# Tuning an antibody against lymphocyte antigen 86

The target is human lymphocyte antigen 86: GGGGKAWPTHVVCSDSGLEVLYQSCDPLQDFGFSVEKCSKQLKSNINIRFGIILREDIKELFLDLALMSQGSSVLNFSYPICEAALPKFSFCGRRKGEQIYYAGPVNNPEFTIPQGEYQVLLELYTEKRSTVACANATIMCS

The starting antibody Fv, with heavy (H:) and light (L:) chains each numbered sequentially, is: VH: QVQLVQSGAEVKKPGASVKVSCKAFGYDFFFAFLHWVRQAPGQGLEWVGWIKLQSGITRYAQKFQGRVTMTRDTSISTAYMELSRLRSDDTAVYYCARERELGINALGSWGQGTMVTVSS VL: DIQMTQSPSSVSASVGDRVTIACQASQYIDGRLNWYQQRPGKAPQLLIYAASYLQSGVPSRFSGSGSGTDFTLTINSLQPEDFATYYCQQFDDTPWTFGGGTKLEIK

Backbone model:
């Protein structure tokens, strides 16, 4: 098999009936993530916490996310988080070595998670194709 | 297993354009970064640029800016690189290469290469 | 552009030997370095990513080390299939750049 050391698997949710785990897929660093409330019935605008140390400047920042089921992508999102003319967050424009810490809502609709096993692939990357954060998450909903 | 199959060799005159195709097999083509890298005869490897297959966002090396266009057709799992205003020093094998996995900025799968020869 | 300098440019070795190939970046790139093997007439193949992580299917006799500006690829107990050209490549900034290559030849 593959390369060297893997980052620890982190638990986001562990209620009976909903298990959410993640692991950094960036070989150079880990990161912190949590949600305020774990529920199969996901409310709109859930609150999260996210923390990472920047290993590069961020001028443009893109988010790609894929929801996987049975090895195939069933839903894909691409969002520009930081744009030169329209920075959405206070951390846009921060420099290498600075810490990002975000605590607040995300823009999500209400959604009931269907029973099943899902994988979520997520990457934040810059215009230089540099990875800022990467996550491989597993959702088990019984 | 990802397999990338490129179009056949091309011979072109200076000033012409060439369009090289790269078809993916055995993988979900959609959620990947695809790069183009060239190698002149007897020389090392030179990065041309990347395309994010899901969004179509591209970035090119400065020396190719204005002459290269990278596109994709997700319906047939095929990416393209077009290089215009060809010069003799564009003679090279052109490779498409797919990043290994999300978050790993390394070229894990490569096409077989397409020789482009530019001669008067 | 970040310049990548490989040494030696070529090396002769015998089956069973241990070989070390060096790669130096013109500026700090942390661990943002990959290694590729290219056999004659073939496309490059990924060996090591992010300085030290072994690509799936690559034999354990290959290893990578280093951080910052100085990196090393080590091949323990060379096999006949290891005679090829090896390239390092940085992914810290665009354009992504490769070293000039190290040709490993049979002695």
């Amino acid at each position: 098999g593959g390369g060297g050391k893997a980052w620890p698997t982190h638990v986001v949710c562990s209620d009976s009936g909903l298990e959410v785990l993640y692991q950094s897929c960036d070989p150079l660093q880990d990161f912190g993530f949590s949600v305020e409330k774990c529920s199969k019935q996901l409310k709109s605008n859930i609150n999260i916490r996210f923390g990472i140390i920047l290993r590069e400047d961020i001028k443009e920042l893109f988010l790609d996310l894929a929801l996987m089921s049975q090895g195939s992508s069933v839903l894909n999102f691409s969002y520009p988080i930081c744009e030169a003319a329209l920075p959405k967050f206070s951390f846009c424009g921060r420099r290498k070595g600075e810490q990002i810490y975000y605590a607040g809502p995300v823009n999500n609709p209400e959604f009931t998670i269907p029973q099943g096993e899902y994988q979520v692939l997520l990457e934040l990357y810059t215009e230089k194709r540099s990875t800022v954060a990467c996550a491989n998450a597993t959702i088990m909903c019984s | 297993q990802v397999q990338l199959v490129q179009s056949g060799a091309e011979v072109k005159k200076p000033g012409a354009s060439v369009k090289v195709s790269c078809k993916a097999f055995g993988y979900d083509f959609f959620f990947a970064f695809l790069h183009w890298v060239r190698q002149a005869p007897g020389q090392g490897l030179e990065w041309v640029g990347w395309i994010k297959l899901q969004s179509g966002i591209t970035r090119y090396a400065q020396k190719f800016q204005g002459r290269v266009t990278m596109t994709r057709d997700t319906s047939i799992s095929t990416a393209y690189m077009e290089l215009s205003r060809l010069r003799s020093d564009d003679t090279a094998v052109y490779y498409c290469a797919r990043e290994r996995e999300l978050g790993i900025n390394a070229l894990g799968s490569w096409g077989q290469g397409t020789m482009v020869t530019v001669s008067s | 552009d970040i310049q990548m300098t490989q040494s030696p440019s070529s090396v002769s070795a015998s089956v069973g030997d241990r070989v070390t190939i060096a790669c130096q970046a013109s500026q700090y790139i942390d661990g943002r370095l990959n290694w590729y093997q290219q056999r004659p007439g073939k496309a490059p193949q990924l060996l090591i990513y992010a300085a030290s992580y072994l690509q799936s299917g690559v034999p354990s006799r290959f290893s990578g080390s280093g951080s910052g500006t100085d990196f090393t690829l080590t091949i323990n107990s060379l096999q006949p299939e290891d005679f090829a050209t090896y390239y390092c490549q940085q992914f810290d900034d665009t354009p992504w750049t490769f070293g000039g290559g190290t040709k490993l030849e049979i002695k």

All structures and binding outcomes here are computed predictions, not measurements.

## The light-chain edge and the aromatics around target R129

The predicted effect of L:S56E on binding, judged against the parent (the best design so far), is neutral. Neither serine nor glutamate keeps a steady hold on the target from this spot in CDR-L2, so the added charge has no evident partner. The parent changes only when a variant improves on it.

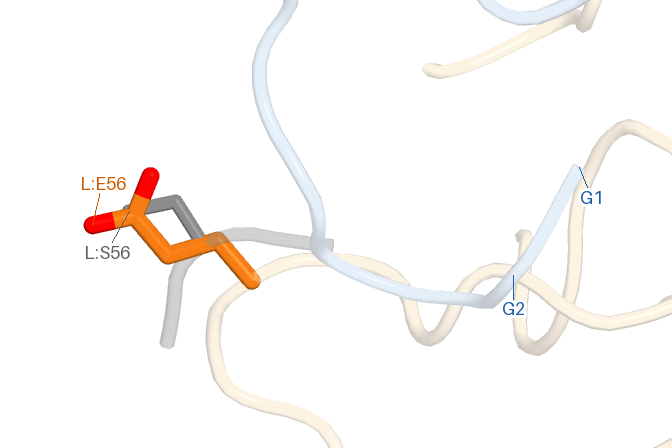
L:S56E near target G1 and G2, with the old side chain gray, the new one orange and target residues blue. The close-ups each come from a single predicted structure, whose polar contacts are dashed; the discussion ignores those that don't recur across predictions.

With H:F30N, H:F33E and H:W50Y together, predicted binding goes down sharply. H:N30 loses the packing against target N76. H:E33 gains a salt bridge to target R129, but gives up Y125 and sits near the like-charged D64, while H:Y50 still lies against R129. The whole pose shifts. Lost aromatic packing and charge repulsion are plausible causes, though no single replacement can be blamed.

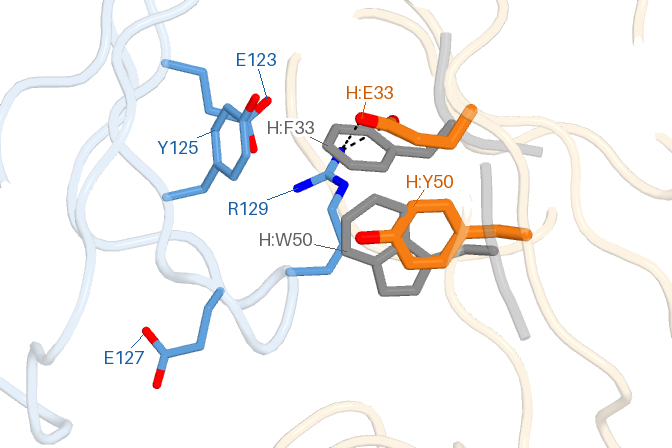
H:F33E and H:W50Y with target E123, Y125, E127 and R129.

Swapped into the parent, L:D30K does not appreciably alter modelled binding. The aspartate's salt bridge to target R55 disappears, and the lysine lands near the positive target K96. That sounds costly, so the tolerance suggests this CDR-L1 charge pair contributes little.

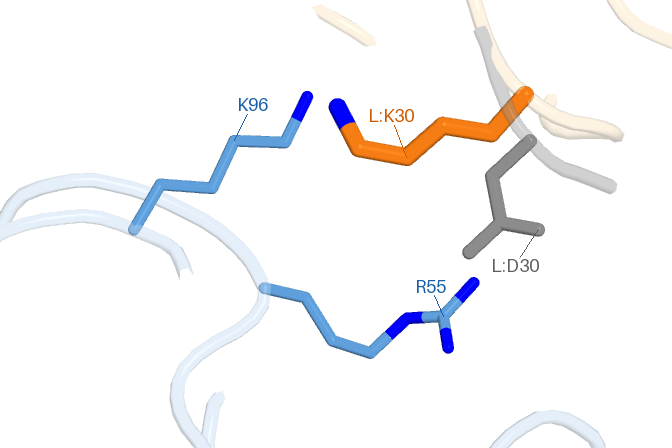
L:D30K with target R55 and K96.

Taken alone, the L:S56M variant is expected to bind about as tightly as the parent. Methionine finds no lasting contact, just like serine and glutamate, which fits a position outside the working interface.

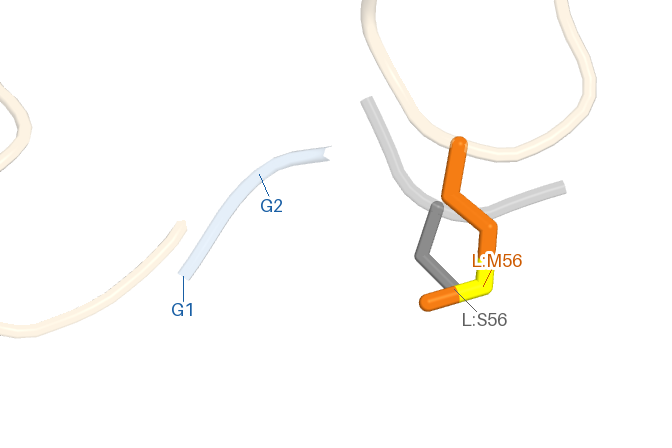
L:S56M near target G1 and G2.

For H:H35E, H:W50Q and L:Y53L, the computed effect is highly unfavorable. In the parent, H:W50 rests against target R129, and L:Y53 lies along target G3, G4, K5 and P27, hydrogen bonding to the P27 backbone. H:H35 has no stable target contact. The variant cannot be placed reliably, so its contacts are unknown, but removing aromatic surface from both chains may be too much.

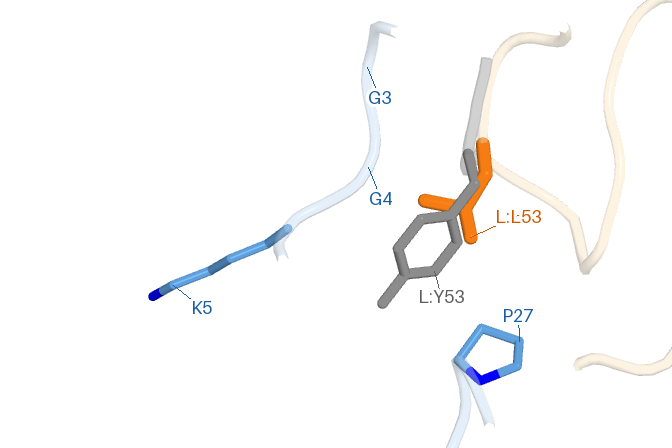
L:Y53L with target G3, G4, K5 and P27.

## The target's strands and the CDR-L2 flank

The effect of H:I57V on predicted binding is neutral. The CDR-H2 isoleucine packs against target F62, whereas the shorter valine only grazes Y125. That hydrophobic contact appears dispensable in this parent.

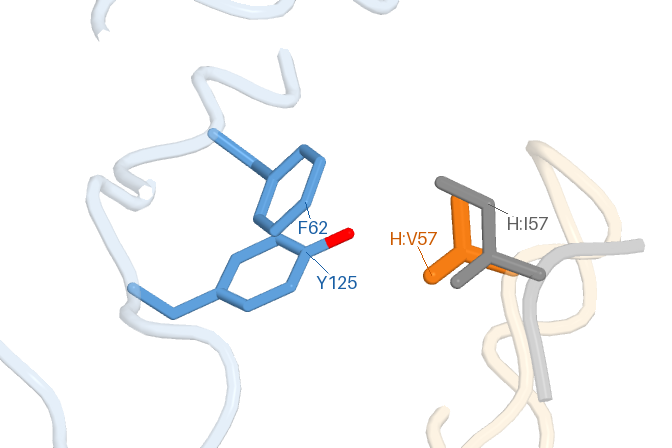
H:I57V with target F62 and Y125.

With L:Y28D, L:Y49I and L:L54T, modelled binding stays put. L:Y28 only brushes target K96, the framework residue L:Y49 only brushes target G3, and L:L54 has no regular partner. None of the new side chains engages the target, so there seems to be little at stake.

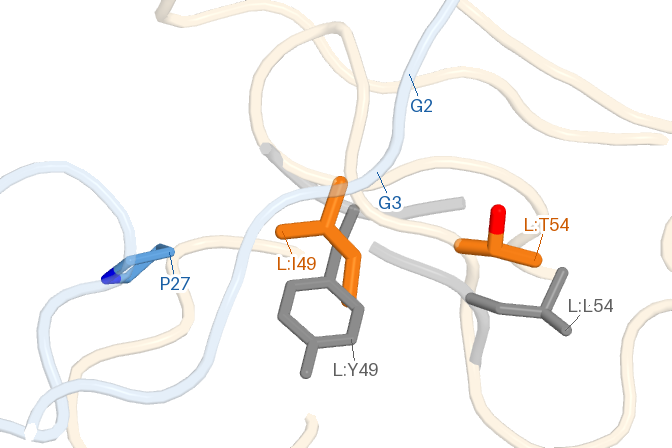
L:Y49I and L:L54T near target G2, G3 and P27.

Swapped into the parent, H:D28N, H:E99D and H:L102A leave predicted binding much as it is. Position H:28 loses only a glancing touch on target S73. In CDR-H3, the shorter H:D99 keeps the salt bridge to target R129, and H:A102 still meets target L121 and E123 but lets go of L122 and C134. New packing by H:F30 on target D64, L65 and A66 may offset that loss.

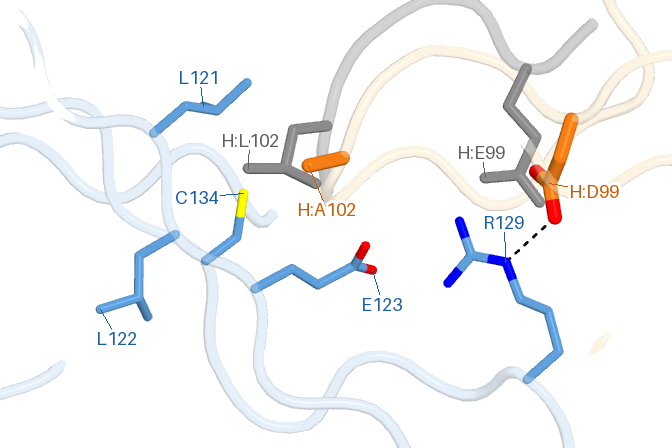
H:L102A and H:E99D with target L121, L122, E123, R129 and C134.

The variant combining H:K52H, H:E99D and L:Y49S is expected to bind about as well as the parent. Histidine trades the lysine's salt bridge with target D64 for a hydrogen bond, H:D99 again pairs with target R129, and L:S49 drops a faint contact with target G3. Both heavy-chain positions keep their polar partners, which probably explains the tolerance.

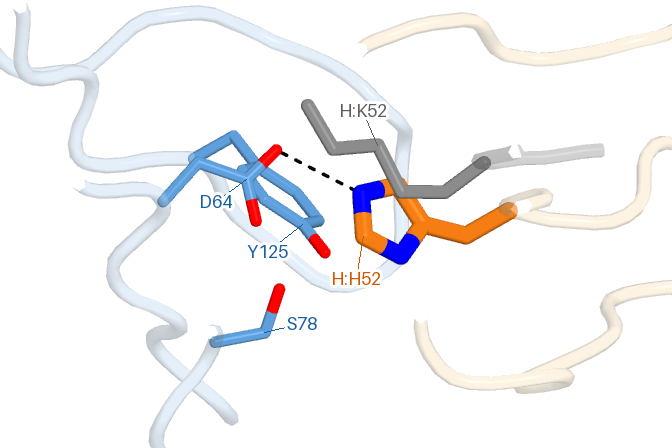
H:K52H with target D64, S78 and Y125.

For L:L54T alone, the computed effect is neutral. Neither leucine nor threonine holds the target from this CDR-L2 position, in agreement with the earlier combination containing this replacement.

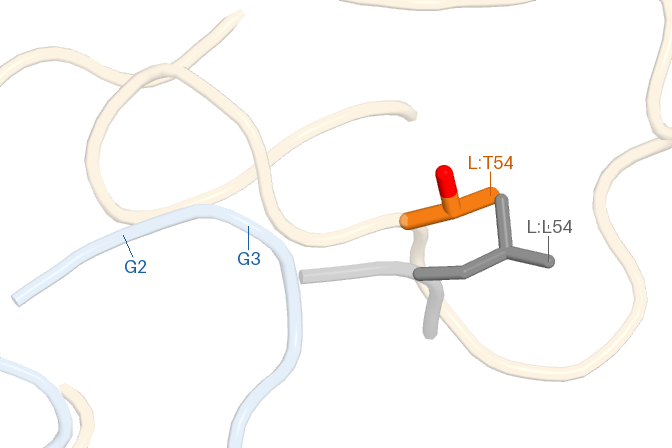
L:L54T near target G2 and G3.

## CDR-H3 and the target's R129 loop

The effect of H:N105Q on predicted binding, judged against the parent, is an improvement. Asparagine hydrogen bonds to target T131. Glutamine carries the same amide one methylene further out, and instead bonds to the backbone of target R129 while packing against that residue. The extra reach plausibly secures a loop that the antibody already grips. This variant becomes the parent.

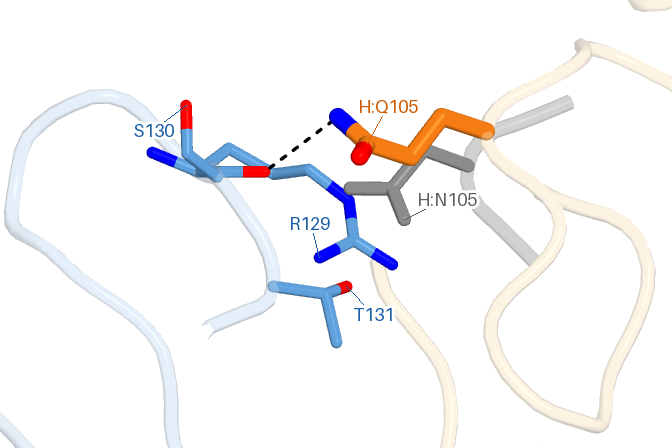
H:N105Q with target R129, S130 and T131.

With H:F30H, H:G103I and H:Q105W, modelled binding falls steeply. The parent's H:F30 lies against target S73 and N76, H:G103 skims target C25, P27, E123, T131 and C134, and H:Q105 bonds to the R129 backbone. No trustworthy arrangement emerges for the variant. Isoleucine may crowd the space around the glycine, and tryptophan puts a large ring where an amide fits, but these explanations cannot be separated.

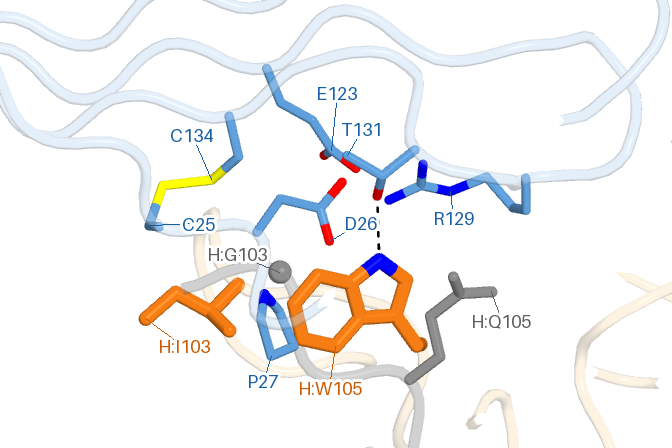
H:Q105W and H:G103I with target C25, P27, E123, R129, T131 and C134.

Swapped into the parent, H:F31L, H:G103S and H:Q105N impair predicted binding. H:L31 leaves the phenylalanine's broad patch, target D64 to A66 and L121 to E123, for M68. H:S103 adds a hydrogen bond to the target C25 backbone and packs against E123, T131 and C134. H:N105 bonds to target R129 and T131 but no longer packs against R129. Undoing the earlier gain at H:105 probably contributes, though the other replacements may too.

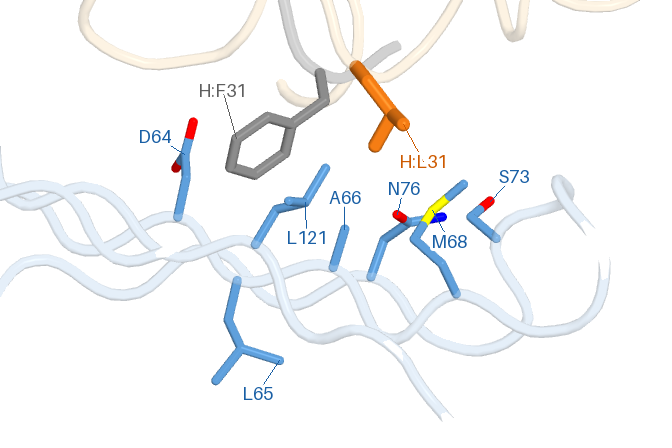
H:F31L with target D64, L65, A66, M68 and L121.

## CDR-H1 and CDR-H2 around target D64

Taken together, H:Q54N, H:I57R and L:G31E are predicted to give tighter binding than the parent. H:N54 exchanges the glutamine's hydrogen bonds to target S78 and the L65 and F77 backbones for bonds to D64 and N76. H:R57 keeps the packing on target F62, and its charged tip adds a salt bridge to D64 and hydrogen bonds to S78 and Y125. Position L:31 has no consistent contact before or after. The reworked CDR-H2 network is the likeliest explanation, although no replacement is isolated here. All three pass into the new parent.

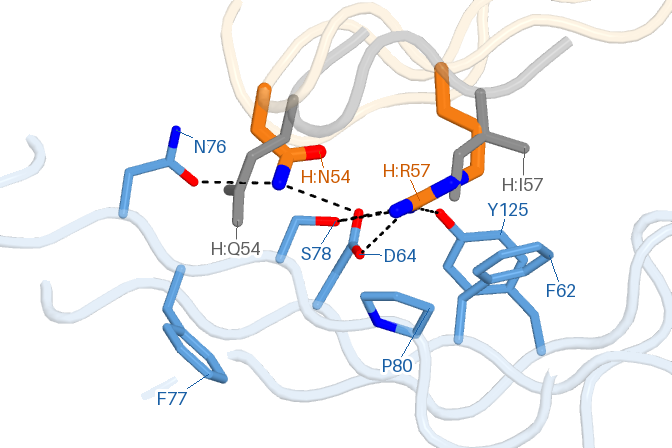
H:Q54N and H:I57R with target F62, D64, N76, F77, S78 and Y125.

For H:R57M, the modelled effect on binding is neutral. Methionine preserves the contact with target F62 but loses the arginine's salt bridge and hydrogen bonds, while H:F30 picks up packing on target D64, L65 and F77. This cautions against crediting the previous gain to arginine's polar contacts: they appear either minor or replaceable.

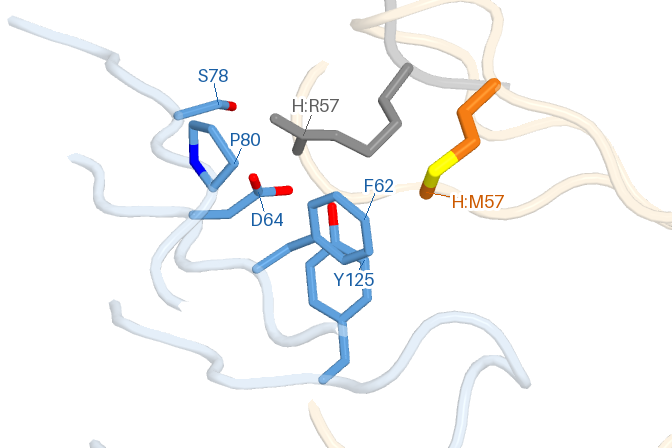
H:R57M with target F62, D64, S78 and Y125.

The predicted effect of H:F31L by itself is neutral. This time leucine stays on target D64, L65 and A66, losing only L121, which H:F29 now covers. A smaller hydrophobic side chain seems sufficient here. That points toward H:103 or H:105 in the earlier decline involving H:F31L, although the parent has changed since then.

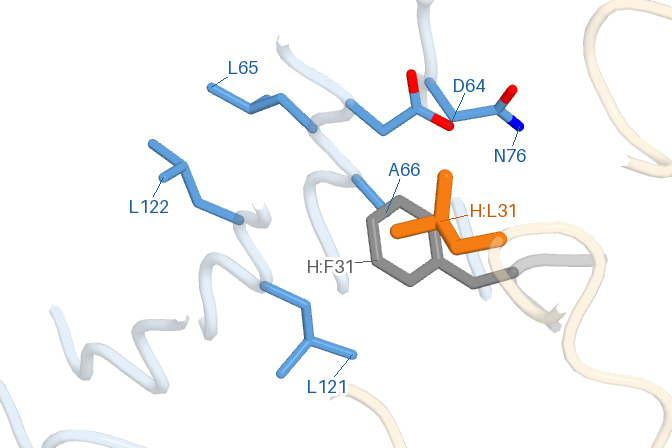
H:F31L with target D64, L65, A66, N76, L121 and L122.

With H:F30Y, H:E99W and L:T94I, computed binding drops a long way. Position H:30 goes from packing against target S73 to a slight touch on N76, and L:I94 keeps the threonine's contact with target K128. H:W99 loses the salt bridge to target R129 and hardly reaches it. Since variants with aspartate at H:99 hold up, exchanging the acid for a bulky ring is the leading suspect, though it is not tested alone.

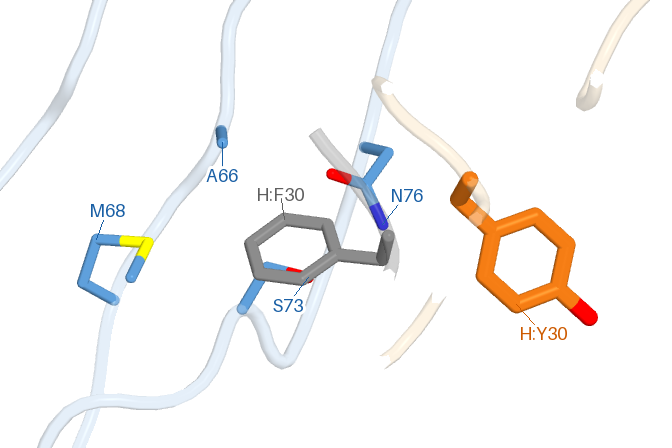
H:F30Y with target A66, M68, S73 and N76.

Swapped into the parent, H:R59G slightly boosts predicted binding. The arginine's salt bridge to target E60 goes, and glycine supplies no contact in its place. H:R57 also loses its bridge to target D64, while L:R32 and L:Y53 gain packing on target L28 and P27, respectively. These contacts do not clearly explain the small gain. The replacement is kept.

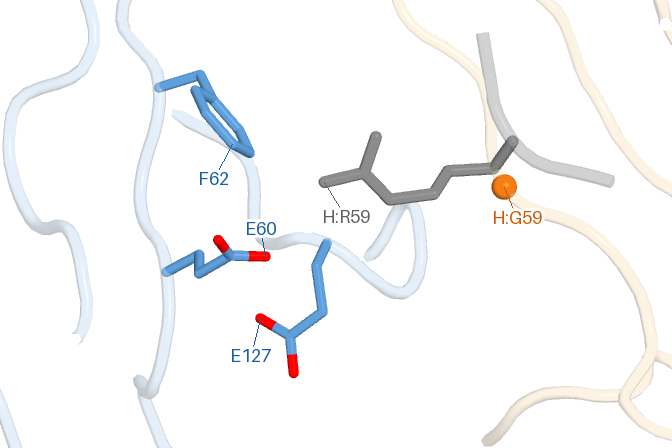
H:R59G with target E60, F62 and E127.

## The whole interface

The best design carries H:Q54N, H:I57R, H:R59G, H:N105Q and L:G31E. Its interface is modelled with confidence, and it is predicted to bind far better than the starting antibody.

Its sequence is: VH: QVQLVQSGAEVKKPGASVKVSCKAFGYDFFFAFLHWVRQAPGQGLEWVGWIKLNSGRTGYAQKFQGRVTMTRDTSISTAYMELSRLRSDDTAVYYCARERELGIQALGSWGQGTMVTVSS VL: DIQMTQSPSSVSASVGDRVTIACQASQYIDERLNWYQQRPGKAPQLLIYAASYLQSGVPSRFSGSGSGTDFTLTINSLQPEDFATYYCQQFDDTPWTFGGGTKLEIK

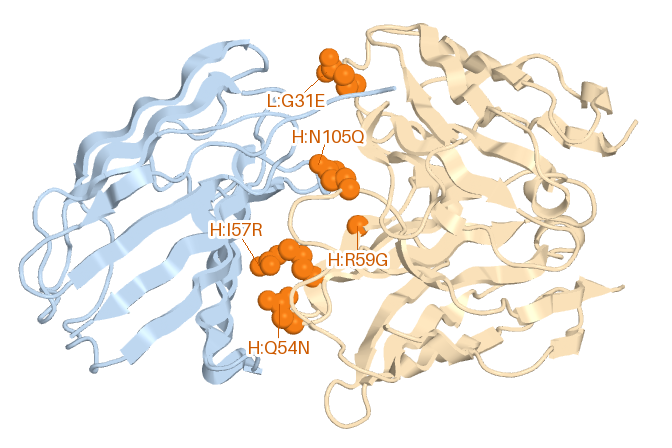
The final complex, with the target pale blue, the antibody pale orange and side chains that differ from the start as orange spheres.

The predictions favor a binder that surrounds target R129. Aromatic rings at H:33, H:50 and L:96 pack against it, and an acid at H:99, either glutamate or aspartate, meets its charge. Glutamine at H:105 adds packing and backbone hydrogen bonding, and gives the clearest gain from a single replacement.

On the target's strands, the predictions favor a hydrophobic side chain at H:31 and polar partners for target D64 at H:52 and H:54. Alongside H:N54, either arginine or methionine at H:57 can cover target F62. Leucine at H:102 covers target L121 and C134, though alanine is tolerated in one combination. On the light chain, the best design keeps tyrosine at L:53 against target P27, while changes at L:54 and L:56 make little difference.

Salt bridges are not equally valuable: those from L:30 and H:59 can go without a predicted penalty. What the predictions disfavor are combinations that strip aromatics from around target R129, or that put bulky side chains into CDR-H3 at H:99, H:103 or H:105.